The target was the HTH-type transcriptional regulator TtgR from Actinomycetes.

Target sequence: MSRTSGRSVQETKALIVEAAAHLVRKHGMSVALSDIAAQAGVSKGGLLYHFPTKEQLMGKLISNQVAHFRREVEQAAEQEEPAPGRLARAYIQVSFAGAADEGNLQDLISLSAQLMTEPGLRAVAQADAERWRAELFDDGLDPAAVRLIVAAADGFSSGLLWGGVLNDEDLPLLRDQLLELTHPR

Starting nanobody, numbered sequentially along the chain: QVQLVESGGGLVQAGGSLRLSCAASGSIFGFYSMGWYRQAPGKQREVVATSSYRGITKYADSVKGRFTISRDNDKNTVDLQMNNLKPEDTADYYCRAVSEWNPDGVLSYWGQGTQVTVSS

Modelled complex:
Amino acid sequence: MSRTSGRSVQETKALIVEAAAHLVRKHGMSVALSDIAAQAGVSKGGLLYHFPTKEQLMGKLISNQVAHFRREVEQAAEQEEPAPGRLARAYIQVSFAGAADEGNLQDLISLSAQLMTEPGLRAVAQADAERWRAELFDDGLDPAAVRLIVAAADGFSSGLLWGGVLNDEDLPLLRDQLLELTHPR
Amino acid sequence: QVQLVESGGGLVQAGGSLRLSCAASGSIFGFYSMGWYRQAPGKQREVVATSSYRGITKYADSVKGRFTISRDNDKNTVDLQMNNLKPEDTADYYCRAVSEWNPDGVLSYWGQGTQVTVSS
Repeated sequence: MSRTSGRSVQETKALIVEAAAHLVRKHGMSVALSDIAAQAGVSKGGLLYHFPTKEQLMGKLISNQVAHFRREVEQAAEQEEPAPGRLARAYIQVSFAGAADEGNLQDLISLSAQLMTEPGLRAVAQADAERWRAELFDDGLDPAAVRLIVAAADGFSSGLLWGGVLNDEDLPLLRDQLLELTHPR
Repeated sequence: QVQLVESGGGLVQAGGSLRLSCAASGSIFGFYSMGWYRQAPGKQREVVATSSYRGITKYADSVKGRFTISRDNDKNTVDLQMNNLKPEDTADYYCRAVSEWNPDGVLSYWGQGTQVTVSS
């Protein structure tokens, strides 16, 4: 059966990935490949040609998610003059971006949480985390500051899933406190 | 299928202001970077302003300080507040959504455009 004439393999893969992200966010990891294929406008066989297993398709989702976050941080860092803490400041800014619009950030974190239920998908995220560790600890800041920054940023994100002690009034204050740690004393 | 519908274009005198709005409708599913592009007659389409899903904004140098992009993900809208308009801002303005799951721009959607004319 013909797909849209002139569509590249990359475009077809992109439609499948986007459909998967949408349906996993909405319905969770139990979503069927046939439903994803229908959403993407391809046959199930066409989907399987590109992504032979559900795990491979979901692996692409998490790879794209970690790449997207990294790109946003790198782009934010590029807007600053080179100086100690440049990457850490960008990491803080992007981590807290969208806090005023809880729907956006909760959607991203909820999708991540669903993907992390699979051990193979966690391995992709863990490899990305090791790279972040190497880069953030090589950013010219005191390691003690880096540990506090990362622990607080990660803890904030987890609180959005479970309802933490901190609330919306605390978020800008926490962000600013973390930014204070990135400056020389 | 994502549909983007622009509104707010029109004729305005130099120094004036306009607010463009873009509403995304249909099957918008995923995390989109949204932005405004423009194309003057006989010129290439150029980026004016973008906002990532998290709300990180970027502006073309020619519009910094005069234009402000804002988005409302609950309403699936992105707006462009254009102040201190100049004749060189005359163009067709297009809304664009680019999937952040496919960040190379392989999958993107365009609106039909809205005309902005700035008279002397």

Every structure and every judgment of binding here came from computation rather than experiment.

The first variant changed the binder's Phe29 to Leu in CDR1, where the aromatic ring had rested against target Glu18 and His22. Computed binding stayed about level, and the starting design remained the incumbent. Leucine still met His22 but no longer Glu18, and binder Phe31 lost touch with target Leu111. A smaller hydrophobic side chain apparently served about as well as the ring.

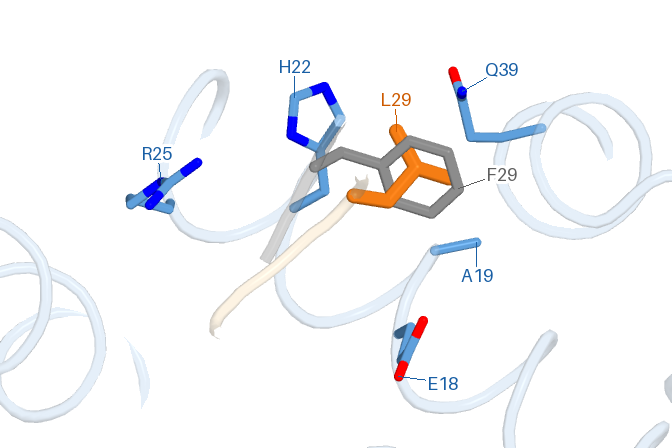
Phe29 (gray) to Leu (orange), with target Glu18, Ala19, His22, Arg25 and Gln39 in blue. The close-ups each come from a single predicted structure, whose polar contacts are dashed; some don't hold up in repeat predictions, and the text doesn't count them.

Also in CDR1, Phe31 to Asn replaced a ring that lay against target Arg25, Leu108 and Leu111. This variant was predicted to bind better and became the incumbent. Asparagine only grazed target Arg25, Asn104 and Leu108, while binder Tyr53, Asn73 and Trp101 each lost some packing, so the contacts did not explain the gain. Possibly a small amide suited the polar surroundings of Asn104 better than a bulky ring.

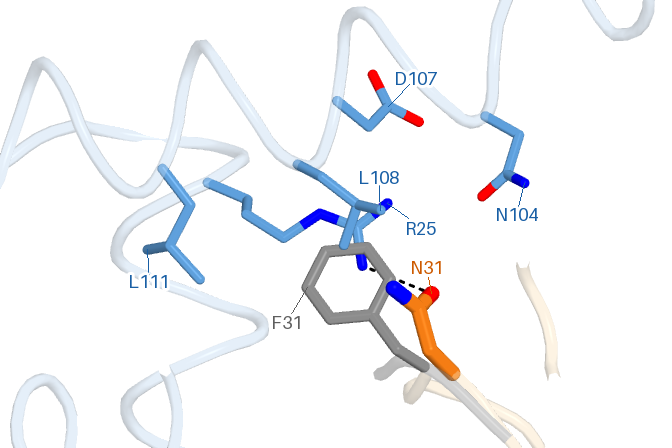
Phe31 to Asn, with target Arg25, Asn104, Asp107, Leu108 and Leu111.

In CDR3, Trp101 to Phe shrank a side chain that touched target Glu18, Ala21 and Arg25, at a position whose backbone hydrogen-bonded to target Asn64. Computed binding went down, and tryptophan was kept. Phenylalanine preserved the backbone bond and settled against target Val17, Ala21, Leu61 and Leu111, while binder Pro103 came away from Asn64. The larger indole may have spanned this partly polar surface better, despite phenylalanine's more hydrophobic partners.

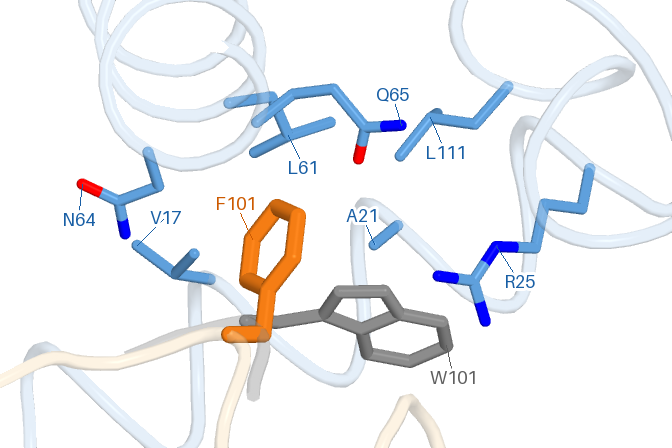
Trp101 to Phe, with target residues including Val17, Ala21, Arg25, Leu61, Asn64 and Leu111.

Tyr109 to Ser, at the end of CDR3, removed a ring that only brushed target Leu15. The result was a predicted gain, and the edit was carried forward. Serine had no lasting target contact, but hydrogen bonds appeared from binder Tyr53 to target Asp101 and from binder Asn102 to target Glu18, and binder Lys58 met target Gln75. Binder Tyr32 and Trp101 both let go of Glu18. The benefit was probably indirect, arising as the loops resettled.

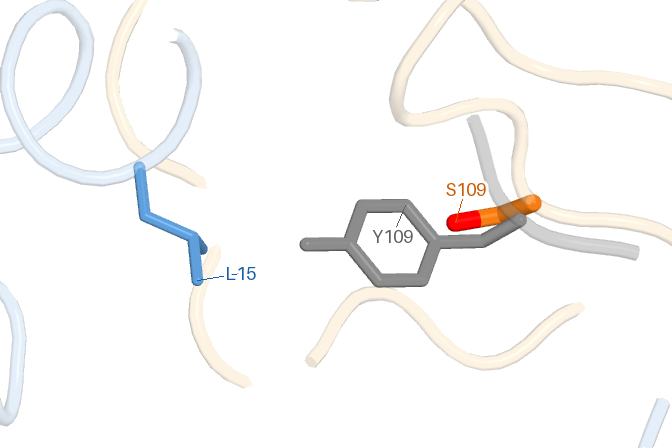
Tyr109 to Ser, with target Leu15.

The next variant changed Asn102 to Leu in CDR3. The asparagine had nestled against target Ala14 and Val17, hydrogen-bonding to Glu18 and to the backbone of Ala14. Leucine was far inferior by the score and was discarded. No reliable placement of the binder emerged, so new contacts could not be read. Because the two side chains are similar in size, the loss of the amide's hydrogen bonds was a likely cause.

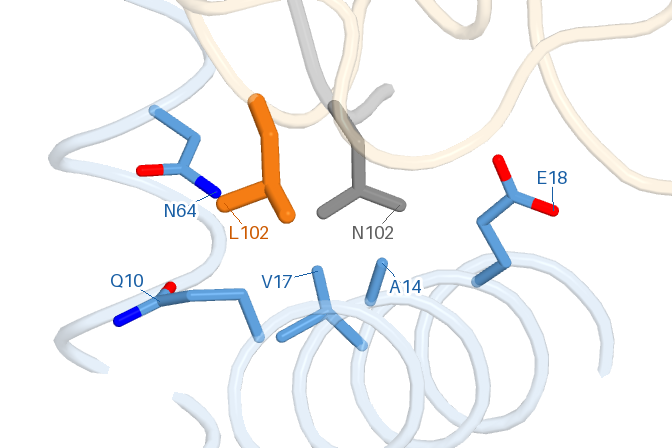
Asn102 to Leu, with target Gln10, Ala14, Val17, Glu18 and Asn64.

Ser99 to Ile, in the same loop, replaced a hydroxyl that hydrogen-bonded to target Glu18. Computed binding fell sharply, and serine stayed. The modelled complex was too uncertain to interpret. Isoleucine presumably crowded the site and left the glutamate's carboxylate beside a group that could not donate a hydrogen bond.

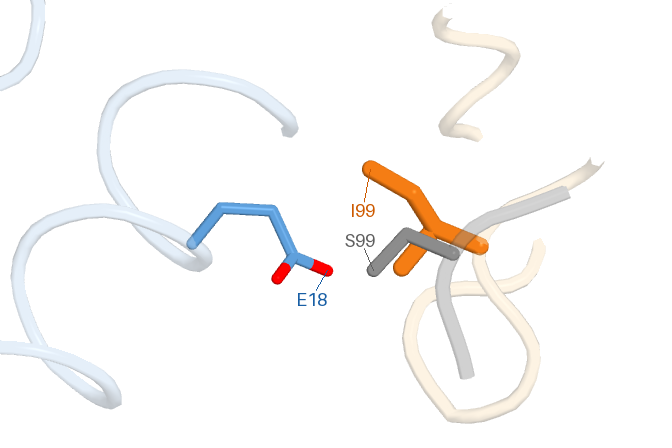
Ser99 to Ile, with target Glu18.

Back in CDR1, Tyr32 to Val altered a residue that by then had no persistent contact with the target. The edit was predicted to boost binding and joined the incumbent. Valine made no stable contact either, which left the gain without a direct explanation. It may have helped by influencing the shape of the binder's own loops.

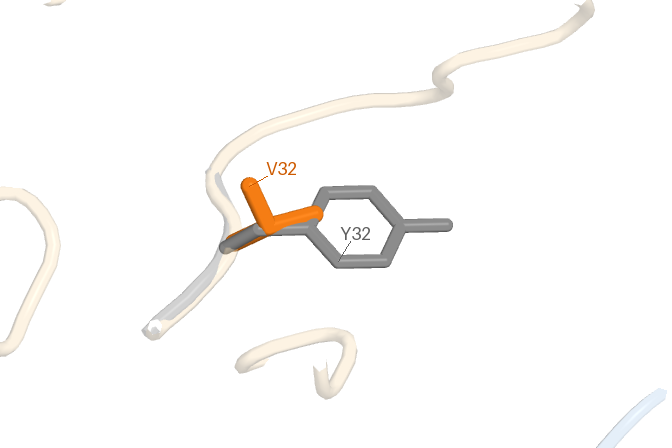
Tyr32 to Val, with no target residue near enough to be drawn.

Leu107 to Val shortened a CDR3 side chain that lay along a target helix at Glu11, Ala14 and Leu15. The variant was predicted to bind far worse and was dropped. Valine merely skimmed target Glu18, and the binder shifted: its Phe29 gained contacts with target Glu18, Ala21 and Arg25, while its Ser52 and Arg54 lost contacts with target Glu72. Leucine's particular shape seemed to help seat the whole binder.

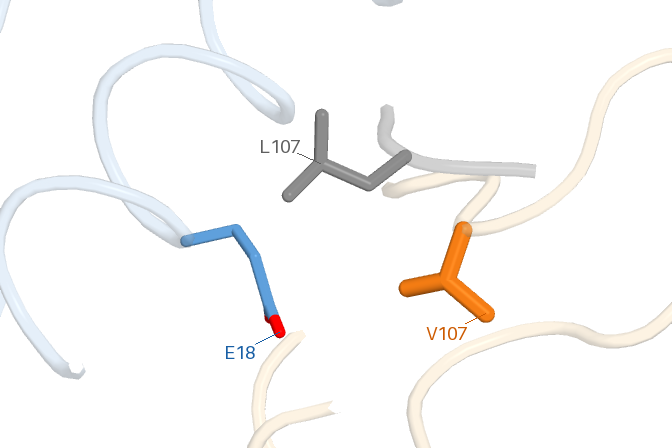
Leu107 to Val, with target Glu18 and the old binder laid onto the new pose.

In CDR2, Ile56 to Pro replaced a side chain tucked among target Glu72, Ala76, Gln93 and Val94. A large predicted loss followed, so the incumbent stood. The prediction gave no trustworthy arrangement of the two proteins. Proline reaches less far, restricts the backbone and lacks an amide hydrogen, so it could have spoiled both the packing and the local fold.

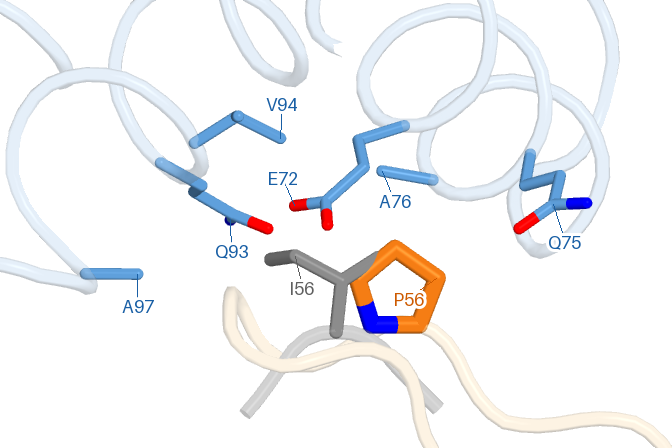
Ile56 to Pro, with target Glu72, Gln75, Ala76, Gln93, Val94 and Ala97.

Pro103 to Ser removed a CDR3 ring that sat against target Asn64 and His68. Computed binding went down steeply, and proline was retained. Serine hydrogen-bonded to Asn64, but the binder moved, bringing its Phe29 against target Glu18, Ala21 and Asp107 and breaking CDR2 contacts with target Glu72. The new bond apparently could not replace proline's packing or its restraint on the loop.

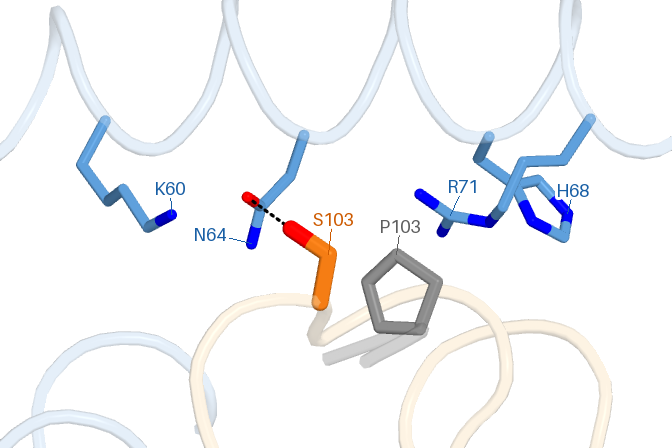
Pro103 to Ser, with target Lys60, Asn64, His68 and Arg71.

Ser52 to Leu enlarged a CDR2 residue that both touched and hydrogen-bonded to target Glu72. This edit was predicted to diminish binding greatly and was not kept. Leucine leaned on target Glu72 and Gln75, and the backbones of binder Tyr53 and Thr57 bonded to target Glu72 and Gln79, respectively. However, binder Ile56 and Lys58 lost packing, and binder Glu100 lost its hydrogen bond to target His68. The added bulk probably disturbed a close fit built around the small hydroxyl.

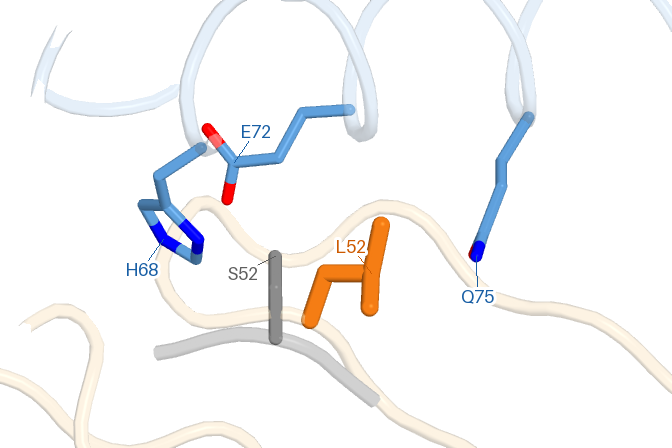
Ser52 to Leu, with target His68, Glu72 and Gln75.

Leu107 to His put a polar ring where the binder's leucine met target Glu11, Ala14 and Leu15. The variant was inferior by the score, leaving the incumbent in place. Histidine held on to Leu15 alone. Binder Asn31 gained a backbone partner in target Gly103, but binder Asn102 lost its packing on Ala14, and binder Glu100 approached the like-charged target Asp107. The flat ring likely covered the helix less well than leucine.

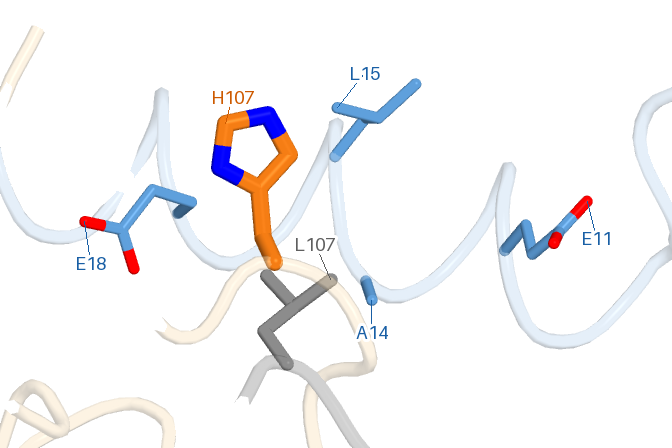
Leu107 to His, with target Glu11, Ala14, Leu15 and Glu18.

Leu107 to Ile preserved the size and hydrophobicity of the side chain on that same Glu11, Ala14 and Leu15 patch. The predicted loss was large, and leucine stayed. Isoleucine made only glancing contact with target Glu18, and the binder slid, with its Phe29 meeting target Ala21, Asp107 and Leu108 as CDR2 lost contacts with Glu72. Isoleucine and valine both branch at the beta carbon, and both fared worse than histidine, which suggested that branching beside the backbone was especially ill suited here.

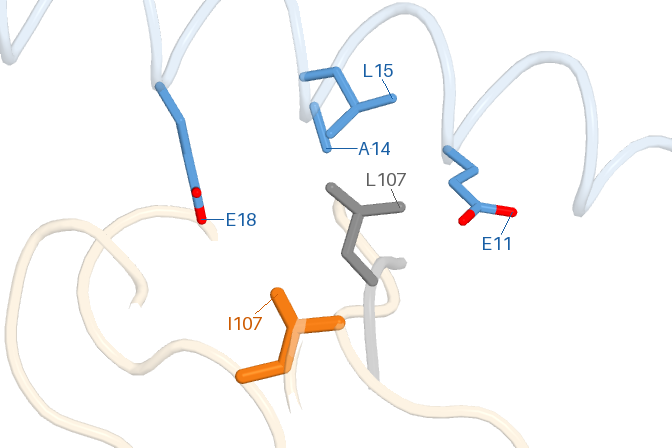
Leu107 to Ile, with target Glu11, Ala14, Leu15 and Glu18.

Pro103 to Glu introduced a charge where the binder's proline touched target Asn64 and His68. This variant was predicted to bind much worse and was set aside. Glutamate formed a salt bridge with target Lys60, but the binder shifted much as it had with serine, again giving up CDR2 contacts with Glu72. That such different replacements behaved alike pointed to the missing proline ring as the cause.

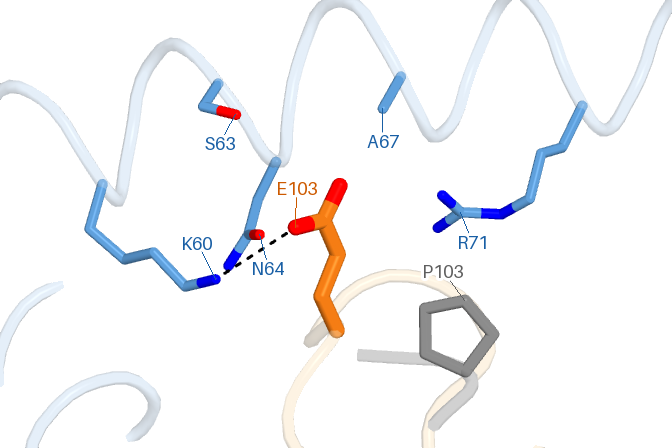
Pro103 to Glu, with the old binder laid onto the new pose and target Lys60, Ser63, Asn64, Ala67 and Arg71.

Asn102 to Tyr replaced the CDR3 amide that touched target Ala14 and Val17 and bonded to the Ala14 backbone. Computed binding dropped a long way, and asparagine was kept. Tyrosine hydrogen-bonded to target Gln10 and spread over Lys13, Ala14, Val17 and Lys60. Binder Tyr53 gained a bond to target Asn104, but Ser52 and Arg54 in CDR2 lost packing. Taken with the leucine variant, this suggested that a compact group bonding to the target backbone mattered more than extra surface.

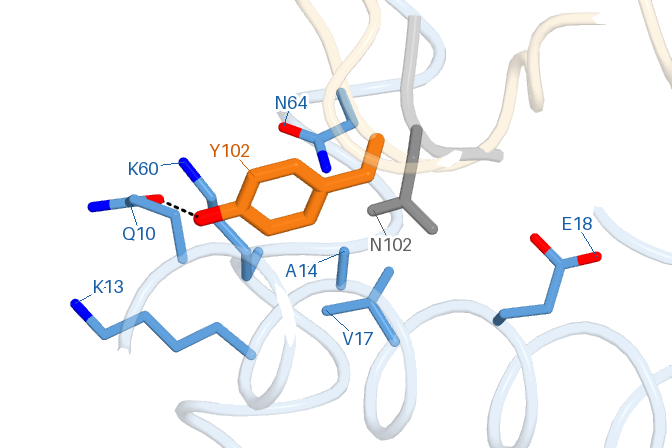
Asn102 to Tyr, with target residues including Gln10, Lys13, Ala14, Val17 and Lys60.

The best design overall combined Phe31 to Asn, Tyr32 to Val and Tyr109 to Ser. It was predicted to bind far better than the start, and its interface was modelled with confidence.

Final sequence: QVQLVESGGGLVQAGGSLRLSCAASGSIFGNVSMGWYRQAPGKQREVVATSSYRGITKYADSVKGRFTISRDNDKNTVDLQMNNLKPEDTADYYCRAVSEWNPDGVLSSWGQGTQVTVSS

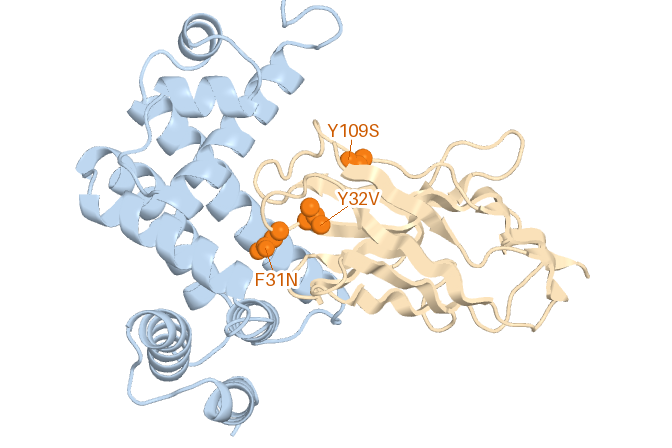
The whole final complex, with the target pale blue, the binder pale orange and the changed side chains as orange spheres.

The predictions favored an interface carried by CDR3 and CDR2. In CDR3, they preferred a small hydrogen-bond donor at 99 for target Glu18, tryptophan at 101 over target Ala21, a compact amide at 102 for the target Ala14 backbone, proline at 103 against target Asn64 and His68, and leucine at 107 along target Glu11, Ala14 and Leu15. In CDR2, they preferred a small hydroxyl at 52 and hydrophobic isoleucine at 56 around target Glu72, which also formed a salt bridge with the binder's unedited Arg54.

The predicted gains came from replacing aromatic rings outside that core with smaller side chains, including Asn31, which in the final model hydrogen-bonded to target Asn104 and Asp107. The predictions argued against larger, less polar replacements at 52, 99 and 102, a smaller ring at 101, beta branching or histidine at 107, adding proline at 56 and removing it at 103. A new local contact was no assurance of better computed binding, particularly when CDR2 loosened its hold on Glu72.